Side-chain swaps in a minibinder against a bacterial anti-sigma factor

The target is a bacterial anti-sigma factor: MTTTLNHTSTPIPADDRYWIPLGEGVWAMPLRFDGTERTLRLKVLPGTVVGRHKHEGFVHALNISGKRQLGSGEIAGPGDYIFEPVGNEDSWACVGDEPCIIHIVMSGRLTYVDQQGNEIDYTDTPKLRDQYLAFCKERNLTPIALGSAAAAA

The starting binder is: EKKQIRALKAIKRFVNSLIKSGYPNEAQIRYLLNKIKRILSDKNLSPSLRREFKKLYEIVKKMLKAQ

In silico complex, binder last:
Amino acid sequence: MTTTLNHTSTPIPADDRYWIPLGEGVWAMPLRFDGTERTLRLKVLPGTVVGRHKHEGFVHALNISGKRQLGSGEIAGPGDYIFEPVGNEDSWACVGDEPCIIHIVMSGRLTYVDQQGNEIDYTDTPKLRDQYLAFCKERNLTPIALGSAAAAA
Amino acid sequence: EKKQIRALKAIKRFVNSLIKSGYPNEAQIRYLLNKIKRILSDKNLSPSLRREFKKLYEIVKKMLKAQ
């Protein structure tokens, strides 16, 4: 199984077979891997909390459907756009009755932290790509050629 | 009633997530309190569901006091 370069404008279909589990009530559908950058859709079930985390890279997020409450208490709904600058820290939750579907372009390391700010887990582009490939192998799915990954320096 | 059962599942998930975090965000706690309060105001809520939502309300209320 080989990586191919993601240098064409070939459409990547939103195929429900490629929702990979990231934890209870959370799935990702990877759409692009490019160095430290990744494009994905996130699916989060009602009542699921995405715990306190810090971004070492940028995040561009489009809320496709459902609603999520940001740490400020503000609610993002369908069509809303959120930009998170480098260093942003937040925790958010899927609220309302429908799953939250979010389209995300992001880069770099995302670190989950405890109350004291200590790292308890992380994800980044290589880790997500490894999870994606492992998922495809487990399910006898042909991986879509989504590109290659690198860890931040 | 099916909508209320779905809400119960979501609220249970939310409460469990906050318990596991050990450091729940106050906005999340207040959202839950308000959501459960609105559900409990429904006069058509069955006694068994009312009991379940009251239990969850008291748990979340304790989280707010611990802030």

All structures and binding changes here are computed predictions, not measurements.

1. Phe14→Tyr, in the binder's first helix, makes predicted binding much weaker. Both rings lie against the target's Gly47, Val49 and Ala93, and the backbone hydrogen bond to Gly47 survives. The added hydroxyl may be poorly accommodated in this nonpolar patch. The starting design remains the incumbent.

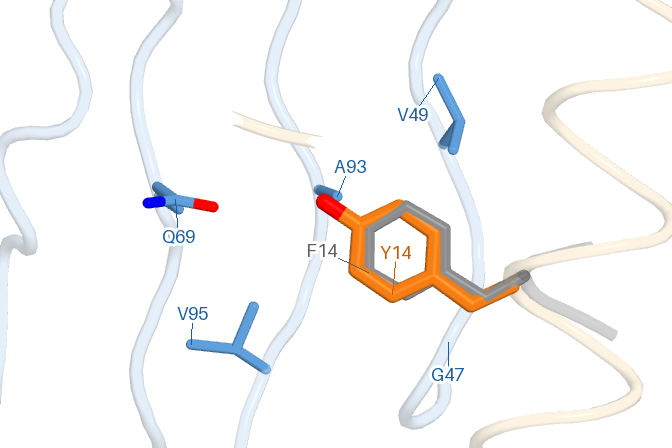
Phe14→Tyr near target Gly47, Val49 and Ala93, with the old side chain gray, the new one orange and target residues blue. Throughout, dashed lines are the polar contacts of just the one model drawn; some don't hold up in repeat predictions, and the text doesn't count them.

2. With Ser17→Phe, about a turn further along that helix, predicted binding is stronger. Serine touches only the target's Val49, while phenylalanine also reaches Gly51, probably burying more nonpolar surface. Elsewhere, binder Lys3 gains a salt bridge to target Asp97, and binder Asn25 loses its hydrogen bond to target Gly71. This mutant becomes the incumbent.

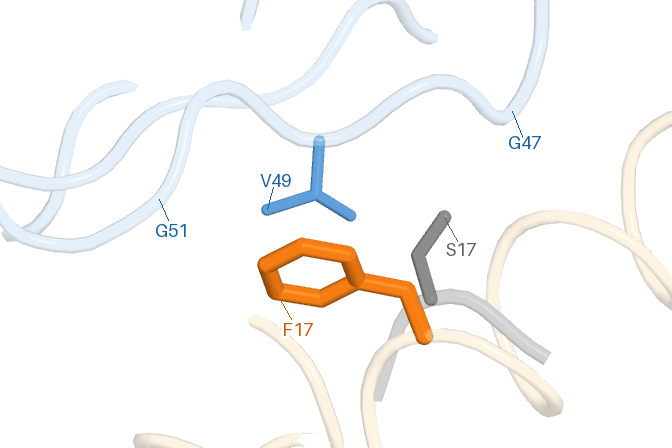
Ser17→Phe beside target Gly47, Val49 and Gly51.

3. Phe14→Asn gives much weaker predicted binding, and the mutant cannot be placed reliably on the target. A small polar amide is presumably a poor substitute for the ring that covers target Gly47, Val49 and Ala93. Phe14 stays.

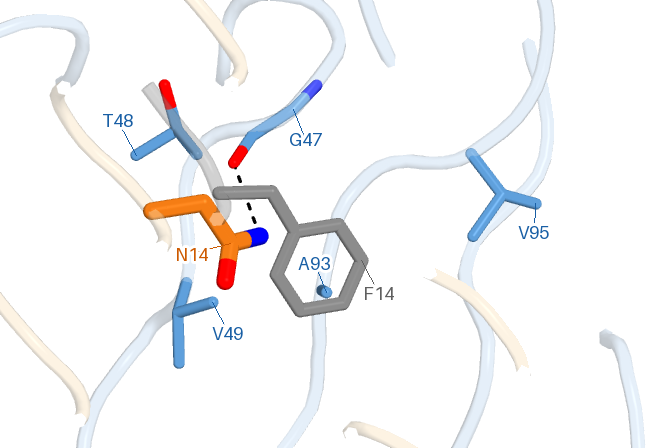
Phe14→Asn with target Gly47, Val49 and Ala93.

4. Predicted binding is weaker after Phe17→Asn. Asparagine still touches the target's Val49 and adds a hydrogen bond to the Gly47 backbone, but it gives up Gly51. Together with the serine comparison, this suggests that broad nonpolar coverage is worth more here than a hydrogen bond. The incumbent keeps Phe17.

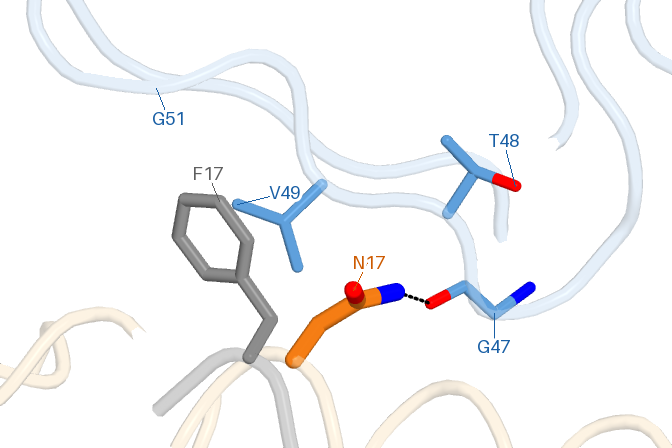
Phe17→Asn beside target Gly47, Val49 and Gly51.

5. Arg13→Ile, also in the first helix, leaves predicted binding much weaker, with no dependable binding position. Arginine lies along the target's Gly47 and Thr48 and hydrogen-bonds to the backbone of Pro46. Isoleucine is shorter and has no side-chain donor, which probably explains the loss. Arg13 is retained.

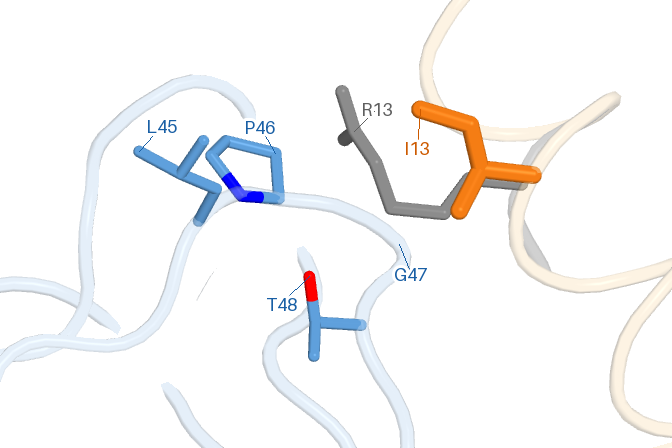
Arg13→Ile, laid onto the earlier design's pose, with target Pro46, Gly47 and Thr48.

6. Combining Arg13→Ile and Phe14→Arg with Asn25→Ile, in the loop after the first helix, makes predicted binding much weaker. The placement is again uncertain. Ile13 is damaging on its own, so the effects of a charge at position 14, or of replacing an asparagine that only grazes target Gly71 and Ser91, cannot be separated. None of these swaps is kept.

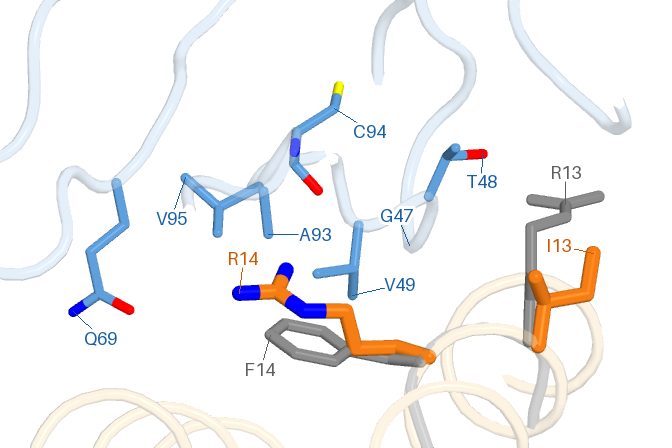
Phe14→Arg and Arg13→Ile, laid onto the earlier design's pose, with target Gly47, Thr48, Val49 and Ala93.

7. In the second helix, Tyr31→Asn yields much weaker predicted binding. Tyrosine rests against the target's Val95 and hydrogen-bonds to the Gly96 backbone, whereas the mutant has no trustworthy docked arrangement. Asparagine can form hydrogen bonds too, but likely lacks the necessary reach and ring surface. Tyr31 stays.

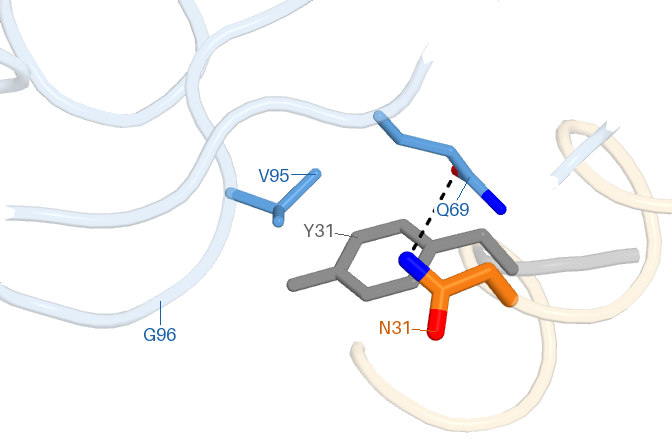
Tyr31→Asn near target Gln69, Val95 and Gly96.

8. Ala10→Ile, in the first helix, makes predicted binding stronger. Both residues touch Pro46 in a target loop, and the larger hydrocarbon plausibly covers the proline ring more fully. Neighboring contacts also shift: binder Phe17 trades target Gly51 for Glu24 and Thr48, and a hydrogen bond from binder Arg6 to the target's Asp97 backbone replaces the Lys3 salt bridge. Ile10 joins Phe17 in the new incumbent.

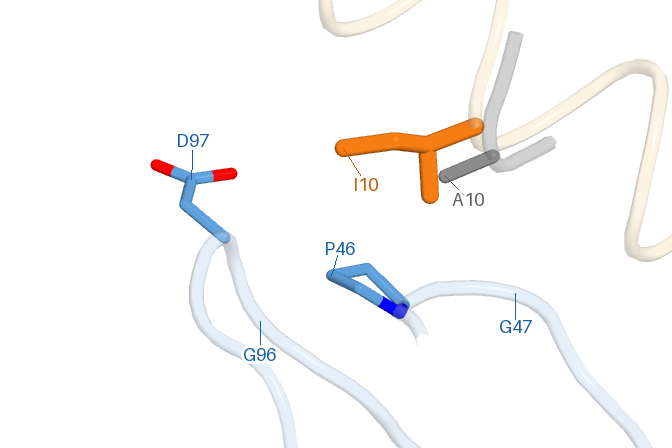
Ala10→Ile with target Pro46, Gly47 and Asp97.

9. When Phe14→Met is paired with Ala27→Asn and Gln28→His in the second helix, predicted binding is stronger. Methionine keeps the target Gly47 contacts but loses Val49 and Ala93, while binder Leu18 picks up Val49. Where alanine only brushes the target, Asn27 hydrogen-bonds to the backbones of Gly71 and Ser72 and touches Gly73. Gln28 offers a hydrogen bond to target Ser91; His28 bonds to Gln69 and to Ser91, including its backbone, and nestles against Trp92 and Ala93. This richer polar network may drive the gain, though no single swap can be credited. All three enter the incumbent.

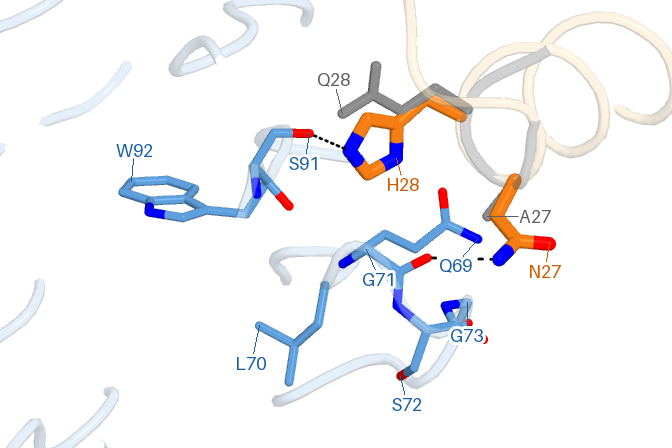
Gln28→His and Ala27→Asn with target Gln69, Gly71, Ser72, Ser91 and Trp92.

10. Gly22→Ala, in the loop between the first two helices, leaves predicted binding about the same. Either residue only skims the target's Gln115. The mutant loses binder Lys20's salt bridge to target Glu24 and binder His28's bond to the target's Ser91 backbone without evident cost. The incumbent stands.

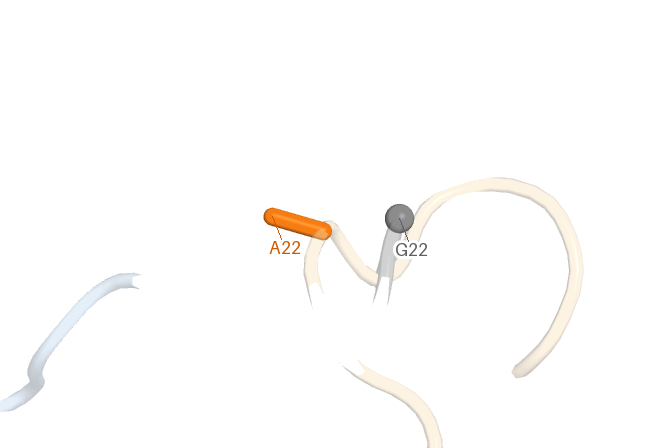
Gly22→Ala, with no target residue close enough to draw.

11. Predicted binding is essentially unchanged by Ile29→Val in the second helix. Neither side chain makes a lasting contact with the target, consistent with the small effect of trimming one carbon. Ile29 stays.

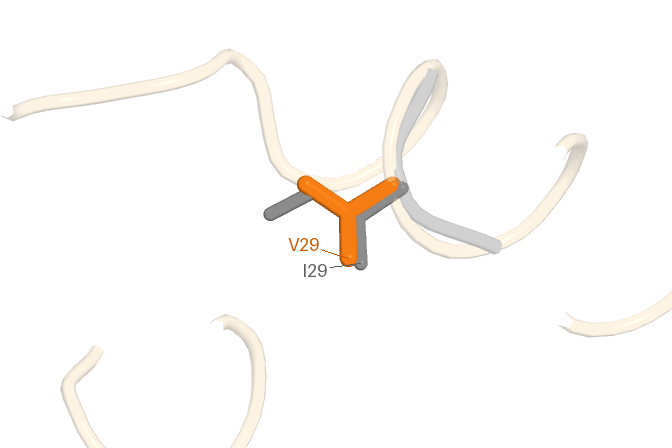
Ile29→Val, with no target residue near enough to show.

12. The loop swap Pro24→Val makes predicted binding weaker. Neither residue steadily touches the target, and binder His28's lost contact with target Ala93 explains little, since the neutral Val29 mutant loses it too. Proline's rigidity may help set the loop that leads into the second helix. Pro24 is kept.

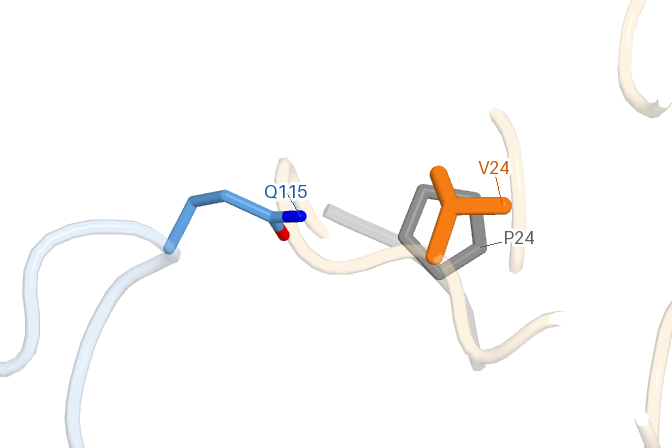
Pro24→Val with target Gln115.

13. With Leu18→Trp in the first helix, predicted binding is much weaker. Tryptophan still meets the target's Val49, but binder Met14 loses its backbone hydrogen bond to target Gly47, and binder His28 its bond to the target's Ser91 backbone. The bulky ring may push both helices out of position. The incumbent retains Leu18.

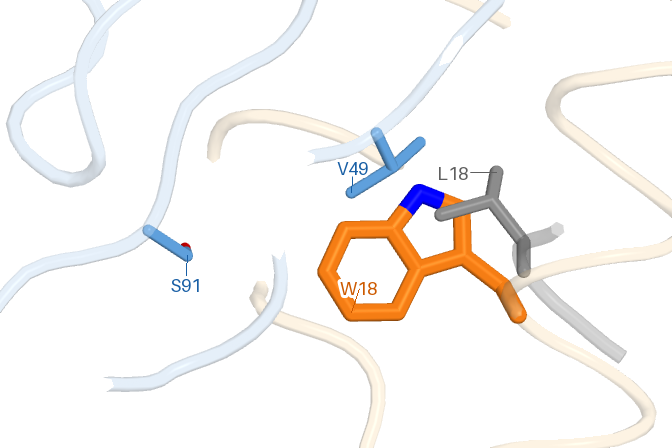
Leu18→Trp near target Val49 and Ser91.

14. Met14→Leu gives weaker predicted binding. Leucine preserves both the contact and the backbone hydrogen bond with target Gly47, but binder Leu18 slips away from target Val49. Since both side chains are nonpolar, shape is the likely issue, with branched leucine fitting less readily than flexible methionine. Met14 stays.

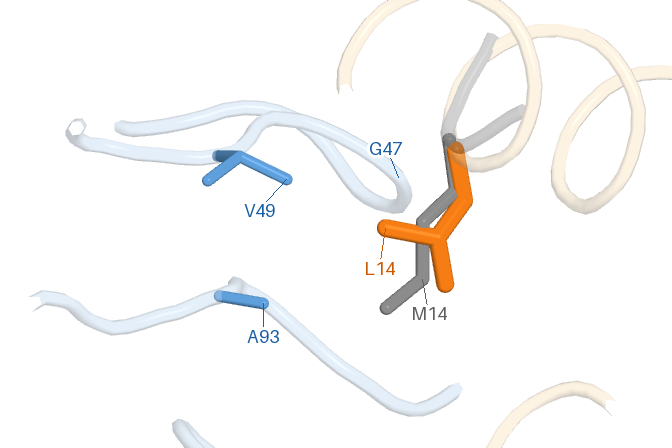
Met14→Leu beside target Gly47, Val49 and Ala93.

15. Arg6→Lys, early in the first helix, hardly changes predicted binding. Lysine keeps the positive charge but only grazes the target's Asp97, losing arginine's hydrogen bond to that backbone. The bond appears dispensable, though the incumbent keeps Arg6.

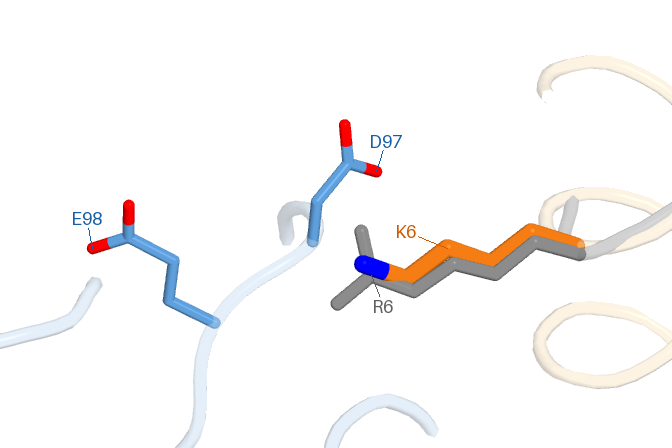
Arg6→Lys near target Asp97 and Glu98.

16. Together, Lys9→Arg in the first helix, Gly22→Ala in the loop and Ser48→Glu in the third helix leave predicted binding about level. Binder positions 9 and 48 have no persistent target contact before or after, and position 22 still only brushes target Gln115. These swaps seem peripheral, and none is carried forward.

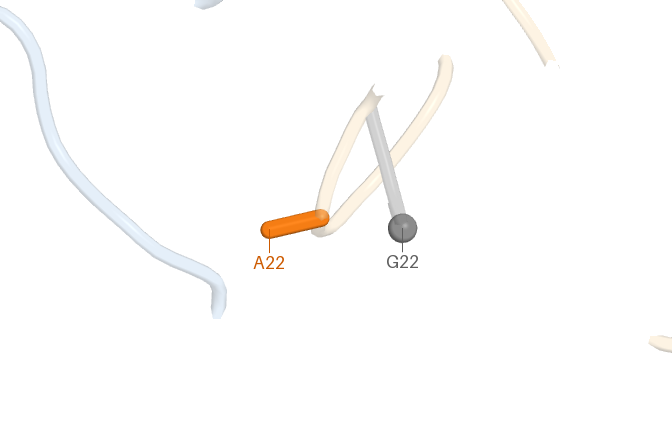
Gly22→Ala, with no target residue within drawing range.

The best design is the ninth mutant, which carries Ala10→Ile, Phe14→Met, Ser17→Phe, Ala27→Asn and Gln28→His. Its predicted binding is much stronger than the starting design's, and its interface is modelled with confidence.

Its sequence is: EKKQIRALKIIKRMVNFLIKSGYPNENHIRYLLNKIKRILSDKNLSPSLRREFKKLYEIVKKMLKAQ

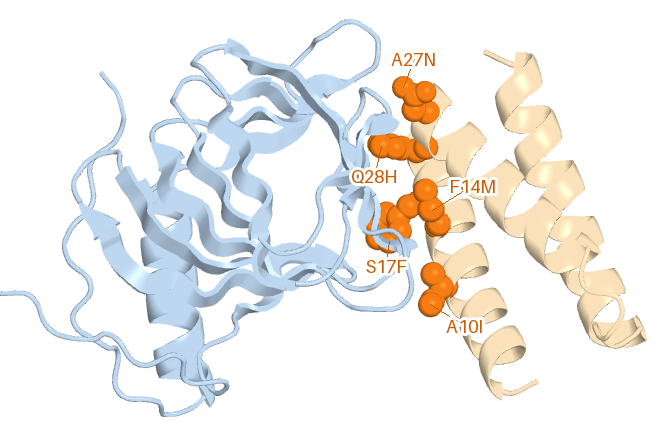
The final complex, with the target pale blue, the binder pale orange and side chains that differ from the start as orange spheres.

The predictions favor a first helix that covers the target's Pro46 to Val49 stretch with well-fitted nonpolar side chains: isoleucine at binder position 10, phenylalanine at 17 and leucine at 18. Position 14 accepts phenylalanine or, in the final setting, methionine, with its backbone bonded to target Gly47. Arg13 supplies a long donor that reaches the target's Pro46 backbone.

On the second helix, they favor Tyr31 against target Val95 and hydrogen-bonding side chains facing target Gln69, Gly71, Ser72 and Ser91. Asn27 and His28 fill that role, although they are tested only together and alongside Met14. Pro24 in the binder's connecting loop is worth preserving despite having no steady target contact.

The predictions argue against polar groups or leucine at binder position 14, small polar residues at 17 and 31, isoleucine at 13 and tryptophan's bulk at 18. The swaps tried at positions 6, 9, 22, 29 and 48 make little difference to predicted binding.